Target, a DUF6894 family protein from an unclassified Methylobacterium: MTRFFIDTFDSIDVIDNVGQDLLNEDAVREIVRKTLVGMLRDEHKGRPAAQYRAEVRDEAGNRVLTGSVLIVIDKAPERKAAAATE

Starting minibinder, 67 residues: SAAEARRIAFLPGEMSILQVRRLARAMRALYPDDDAEVLRVEFRYGRRDPRTGRWRPARGTIEVRRD

The site combines a target strand around Asp13 and Ile15 with a helix bearing Thr35, Met39 and Asp42. The binder's third strand pairs with that strand, its first helix lies against the target helix, and its second strand covers target Val18. All structures and binding effects here are computed estimates that await experimental confirmation.

Each round edits the template, the best design so far. From here on, residues are the binder's unless marked as the target's.

How is the thermodynamic favourability of binding affected by Y45F with I62Q? It is predicted to fall sharply. In the template, Tyr45 on the second strand touches target Val18, and Ile62 on the third touches target Val14. The variant has no reliable bound pose. Losing a hydroxyl or making a hydrophobic position polar could be responsible, and neither edit is kept.

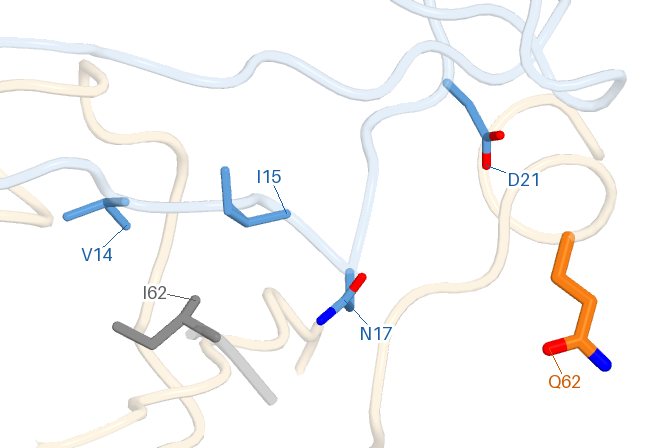
I62Q overlaid on the template's pose near target Val14 and Ile15, with the old side chain gray, the new one orange and target residues blue. Throughout, dashed lines are the polar contacts of just the one model drawn; the discussion ignores those that don't recur across predictions.

Do F43V and D67N push the binder's affinity up or down? Up, by prediction, and this becomes the template. At the chain's end, Asp67 only rests against target Ser11, whereas Asn67 adds hydrogen bonds to target Asp10, Ser11 and Asp13. A neutral amide plausibly suits this acidic patch better than a carboxylate. On the second strand, Val43 gives up the contact of Phe43 with target Val18. The two contributions cannot be separated.

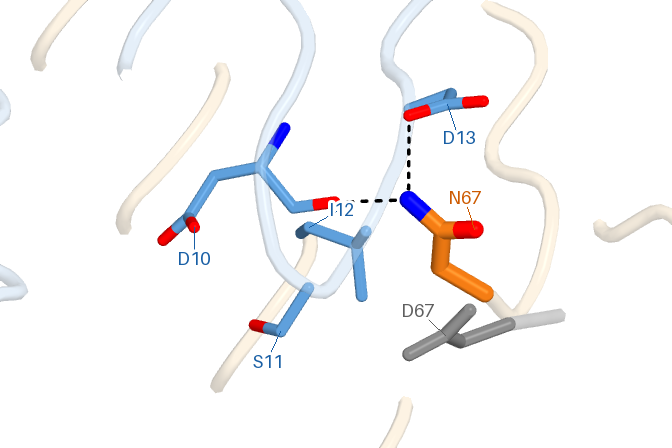
D67N beside target Asp10, Ser11 and Asp13.

After M15Q and E63P, does the binder bind more or less avidly? Far less avidly, the model suggests, so the template stands. Met15, in a loop, touches target Val18 and Gln20, while Glu63 pairs backbone to backbone with target Ile15. No dependable pose emerges for the variant. Proline lacks the amide hydrogen used in strand pairing, a likely problem, though Gln15 may contribute.

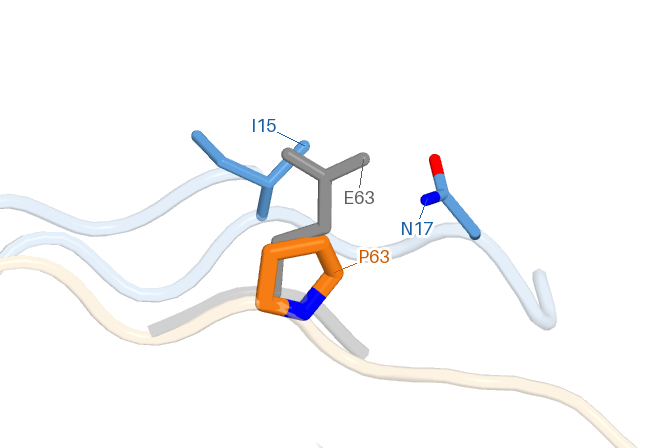
E63P beside target Ile15 and Asn17.

Does V64M disrupt the binder's association with the target? Yes, predicted association weakens, and Val64 stays. Both side chains reach target Ile12 from the third strand, but with methionine, Arg25 loses its hydrogen bond to target Ser11. The longer side chain may crowd this corner, and it generally favours strands less than valine does.

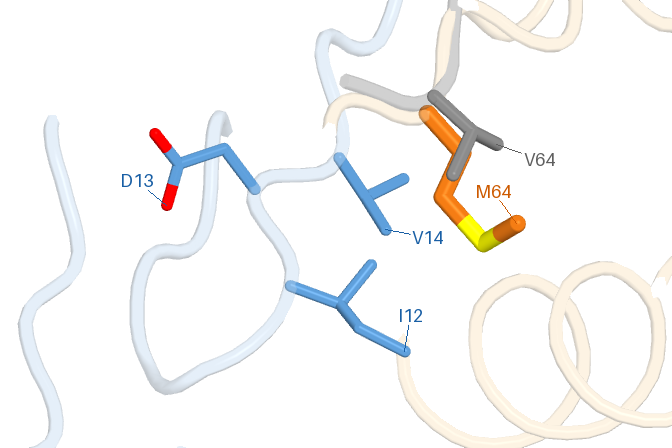
V64M beside target Ile12, Asp13 and Val14.

Would I17A compromise the binder's hold on the target? Unlikely; the modelled hold tightens, and the edit joins the template. Ile17, in the first helix, contacts target Ile6, Asp16 and Thr35. Alanine keeps the first and last of these and adds a backbone hydrogen bond to target Gln20. Ala24 now meets target Val14 and Val43 meets target Val18, although Arg25 loses its polar links and Leu18 leaves target Thr35. A smaller residue may let the helix settle more comfortably.

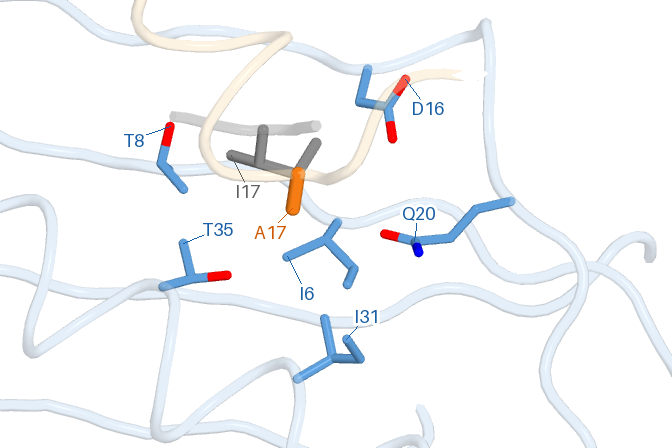
I17A among target Ile6, Asp16, Gln20 and Thr35.

Do R21F and R65L hurt binding? Yes, predicted binding suffers badly, and both are dropped. From the helix, Arg21 hydrogen-bonds to target Thr8 and Ile12, while Arg65 pairs its backbone with target Asp13. The variant cannot be placed with confidence. A rigid aromatic ring may fit poorly where arginine lies, but the leucine could also be at fault.

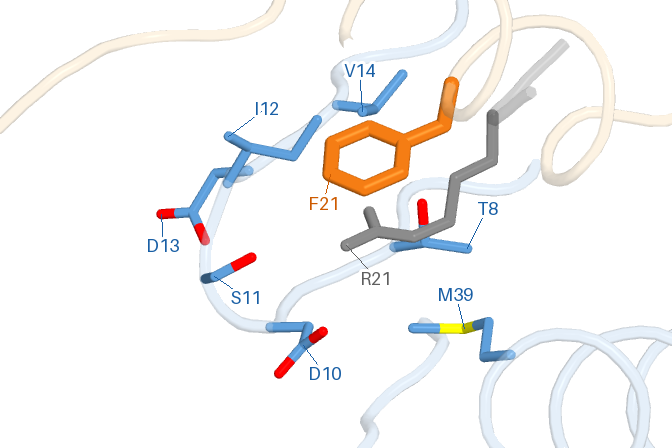
R21F overlaid on the template's pose near target Thr8, Ile12 and Met39.

How do A24G and E63M affect the favourability of binding? Computed favourability drops steeply, leaving the template as it is. Ala24 touches target Val14 and Glu63 lies along target Ile15, but their replacements yield no trustworthy pose. Glycine removes a packing methyl group and may loosen the helix, though the effect of methionine is not isolated.

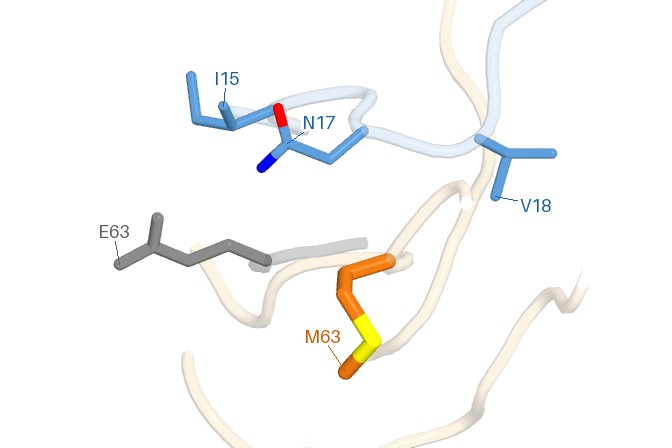
E63M overlaid on the template's pose near target Ile15 and Asn17.

Would you expect M15P with R21Q to push affinity up or down? Up, by a large predicted margin, and both enter the template. Met15 by now only grazes target Gly19 and Gln20, whereas Pro15 sits against target Val18 and may stiffen its loop. Gln21 still touches target Thr8 and Met39 but gives up the arginine's hydrogen bonds, so those appear dispensable. Neither edit can take the credit alone.

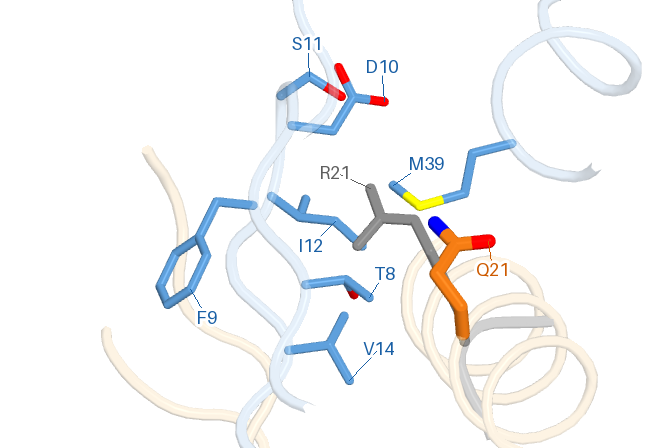
R21Q beside target Thr8, Ile12 and Met39.

After A17K and R65M, is binding more or less avid? Much less avid in the prediction, so neither is kept. Compared with alanine, Lys17 reaches further, touching target Ile31 and forming a salt bridge with target Asp16. Met65 preserves the backbone pairing with target Asp13, though Asn67 loses its bond to that residue. The contacts alone hardly explain the loss; one possibility is the cost of confining a long, charged side chain at position 17.

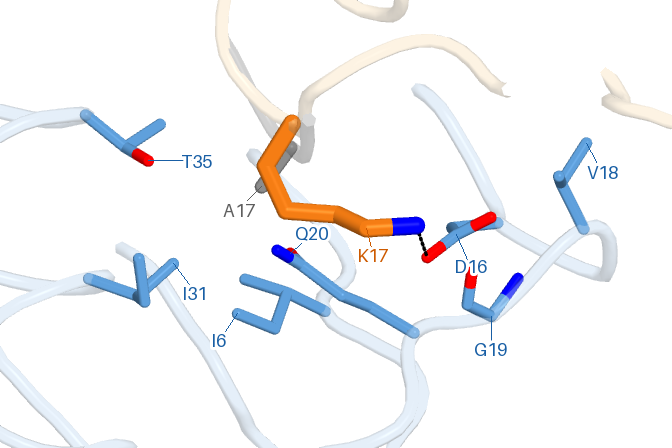
A17K among target Ile6, Asp16, Gln20 and Ile31.

Do R22N and A24L disrupt association? Yes, severely in the model, and the template is unchanged. Both positions lie in the helix, where Arg22 forms a salt bridge with target Asp42 and Ala24 fits against target Val14. No convincing complex results. Asparagine cannot supply the charge and leucine may be too bulky, so either could be to blame.

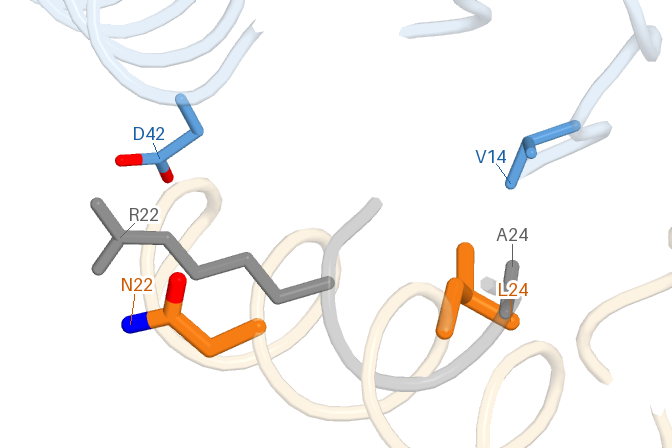
A24L and R22N with target Val14 and Asp42.

Would R22F with R65Q compromise the binder's hold? Yes, the expected hold is far weaker, and both are discarded. The bound arrangement becomes uncertain. Phenylalanine cannot reproduce the salt bridge from Arg22 to target Asp42, whereas glutamine could in principle keep the backbone bond to target Asp13. That points toward position 22 without proving it.

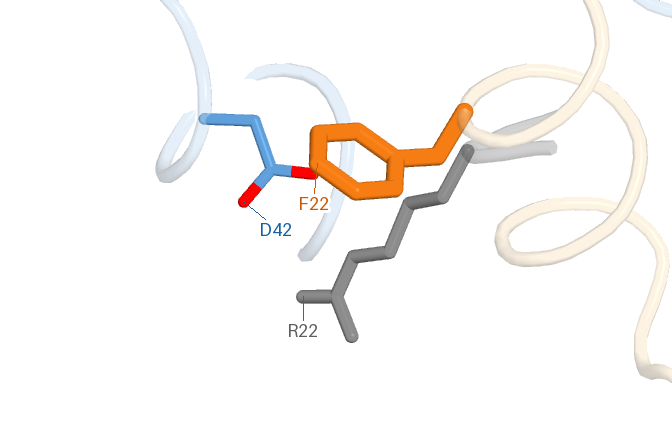
R22F overlaid on the template's pose near target Asp42.

How is the favourability of binding affected by Q21R with I62Q? It is predicted to go down a long way, so the template stands. Arg21 regains its hydrogen bonds and adds a salt bridge to target Glu43. Gln62 contacts target Val14, where Ile62 merely brushes the target strand. These gains do not explain the result. I62Q also features in the first round's loss, suggesting that isoleucine may support the binder's own fold.

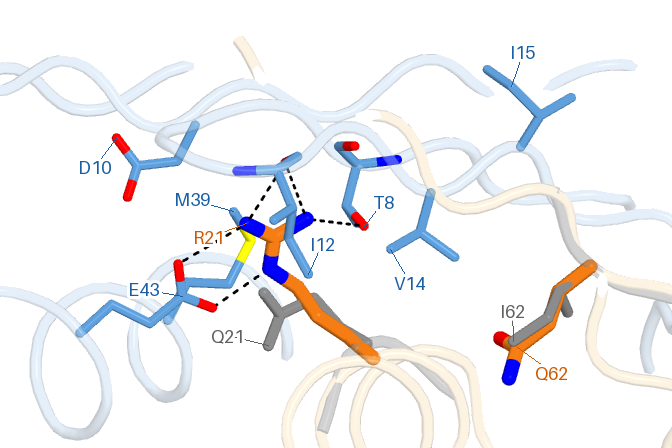
Q21R and I62Q with target Thr8, Val14, Met39 and Glu43.

Does Q21R with G46P push affinity up or down? Neither direction, by the computed estimate, and the template is retained. Arg21 again bonds to target Thr8, Ile12 and Glu43, while position 46 on the second strand makes no lasting target contact before or after. Unless the edits offset each other, arginine and glutamine serve similarly here. That casts more suspicion on I62Q and hints that Pro15 matters in the earlier gain.

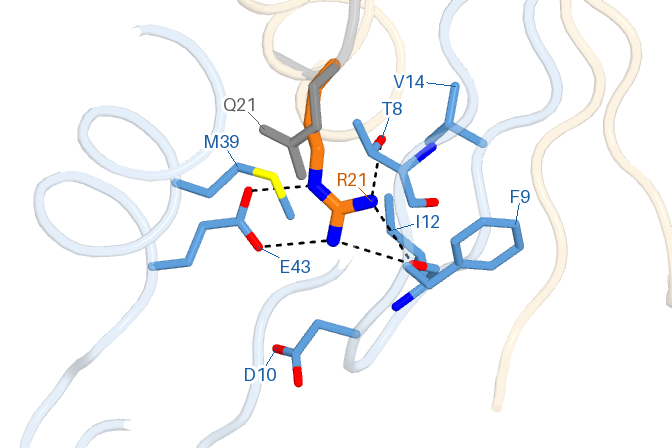
Q21R beside target Thr8, Ile12, Met39 and Glu43.

After R47K, does the binder bind more or less avidly? Apparently neither; predicted binding is about the same, and Arg47 stays. Either residue on the second strand forms a salt bridge with target Asp21 while sitting near the positive charge of target Arg3. Keeping the charge seems to preserve that balance.

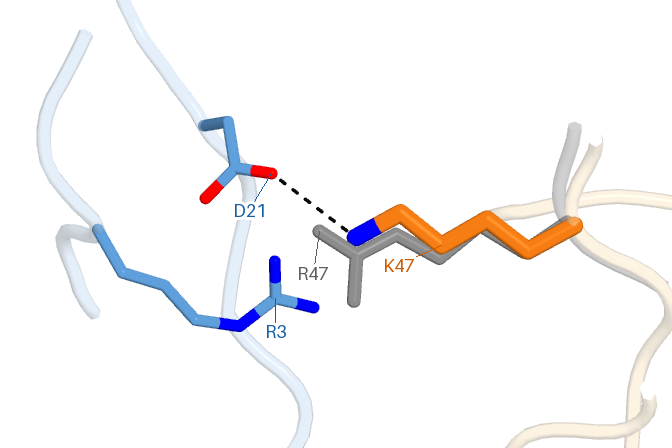
R47K beside target Arg3 and Asp21.

Do E14Q and G60I disrupt association? Yes, modelled association is greatly weakened, and neither is carried forward. Glu14, in a loop, forms a salt bridge with target Arg3, and Gly60 on the third strand skims target Asn17 and Val18. The variant finds no well-defined pose. Neutralising the glutamate, adding bulk in place of glycine, or both could account for this.

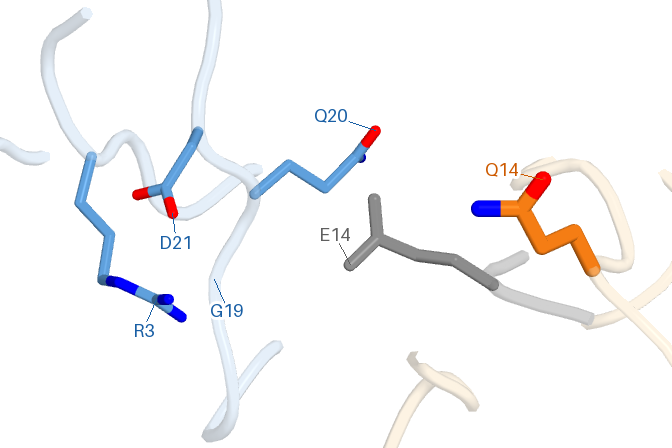
E14Q near target Arg3, Gln20 and Asp21.

Would E63R compromise the binder's hold? Unlikely; the predicted hold stays about the same, and the template keeps Glu63. Arginine loses the packing against target Ile15 but retains the backbone hydrogen bond to it. Tolerance of a charge reversal suggests that strand pairing matters more here than the sign of the charge.

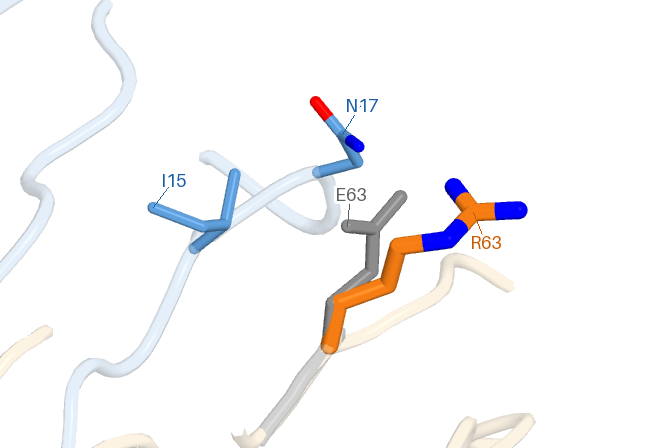
E63R beside target Ile15 and Asn17.

Do A24L and V43F hurt binding? Yes, computed binding is far poorer, and both are rejected. Ala24 and Val43 touch target Val14 and Val18 respectively, and enlarging both leaves no credible pose. The starting design accommodates Phe43, while both variants carrying Leu24 fare badly, so crowding at position 24 is the likelier cause.

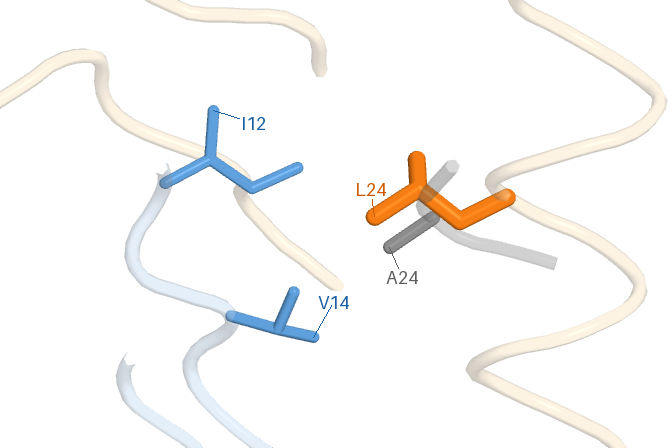
A24L beside target Ile12 and Val14.

The best design overall carries M15P, I17A, R21Q, F43V and D67N, and is predicted to bind far better than the start: SAAEARRIAFLPGEPSALQVQRLARAMRALYPDDDAEVLRVEVRYGRRDPRTGRWRPARGTIEVRRN

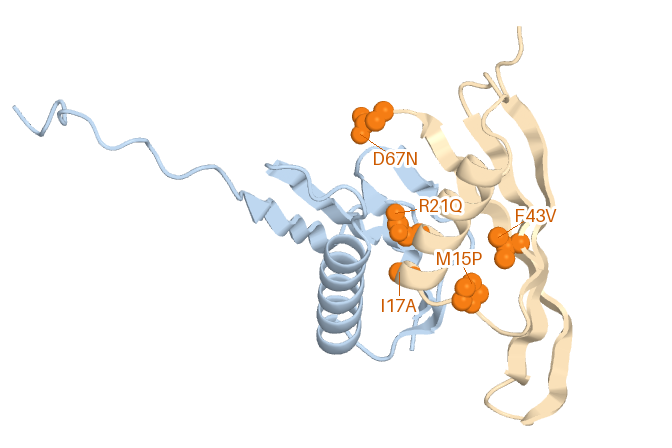
The final complex, with the target pale blue, the binder pale orange and side chains that differ from the start as orange spheres.

Against this target, the predictions favour a strand whose positions 61, 63 and 65 pair with the backbone of target Asn17, Ile15 and Asp13. They prefer valine to methionine at 64, and the best design ends in a neutral Asn67 among the target's aspartates. Along the helix, they favour small residues at 17 and 24, with glutamine or arginine at 21. Pro15, Val43 and Tyr45 cover target Val18, while Glu14, Arg22, Arg25 and a basic residue at 47 complement target Arg3, Asp42, Asp10 and Asp21 respectively.

The predictions disfavour bulk at 17, 24 or 60, glycine at 24, an aromatic ring at 21, glutamine at 62, proline or methionine at 63, and loss of the charges at 14, 22 or 65. Most of these cautions come from paired edits, so they are less certain for any single position.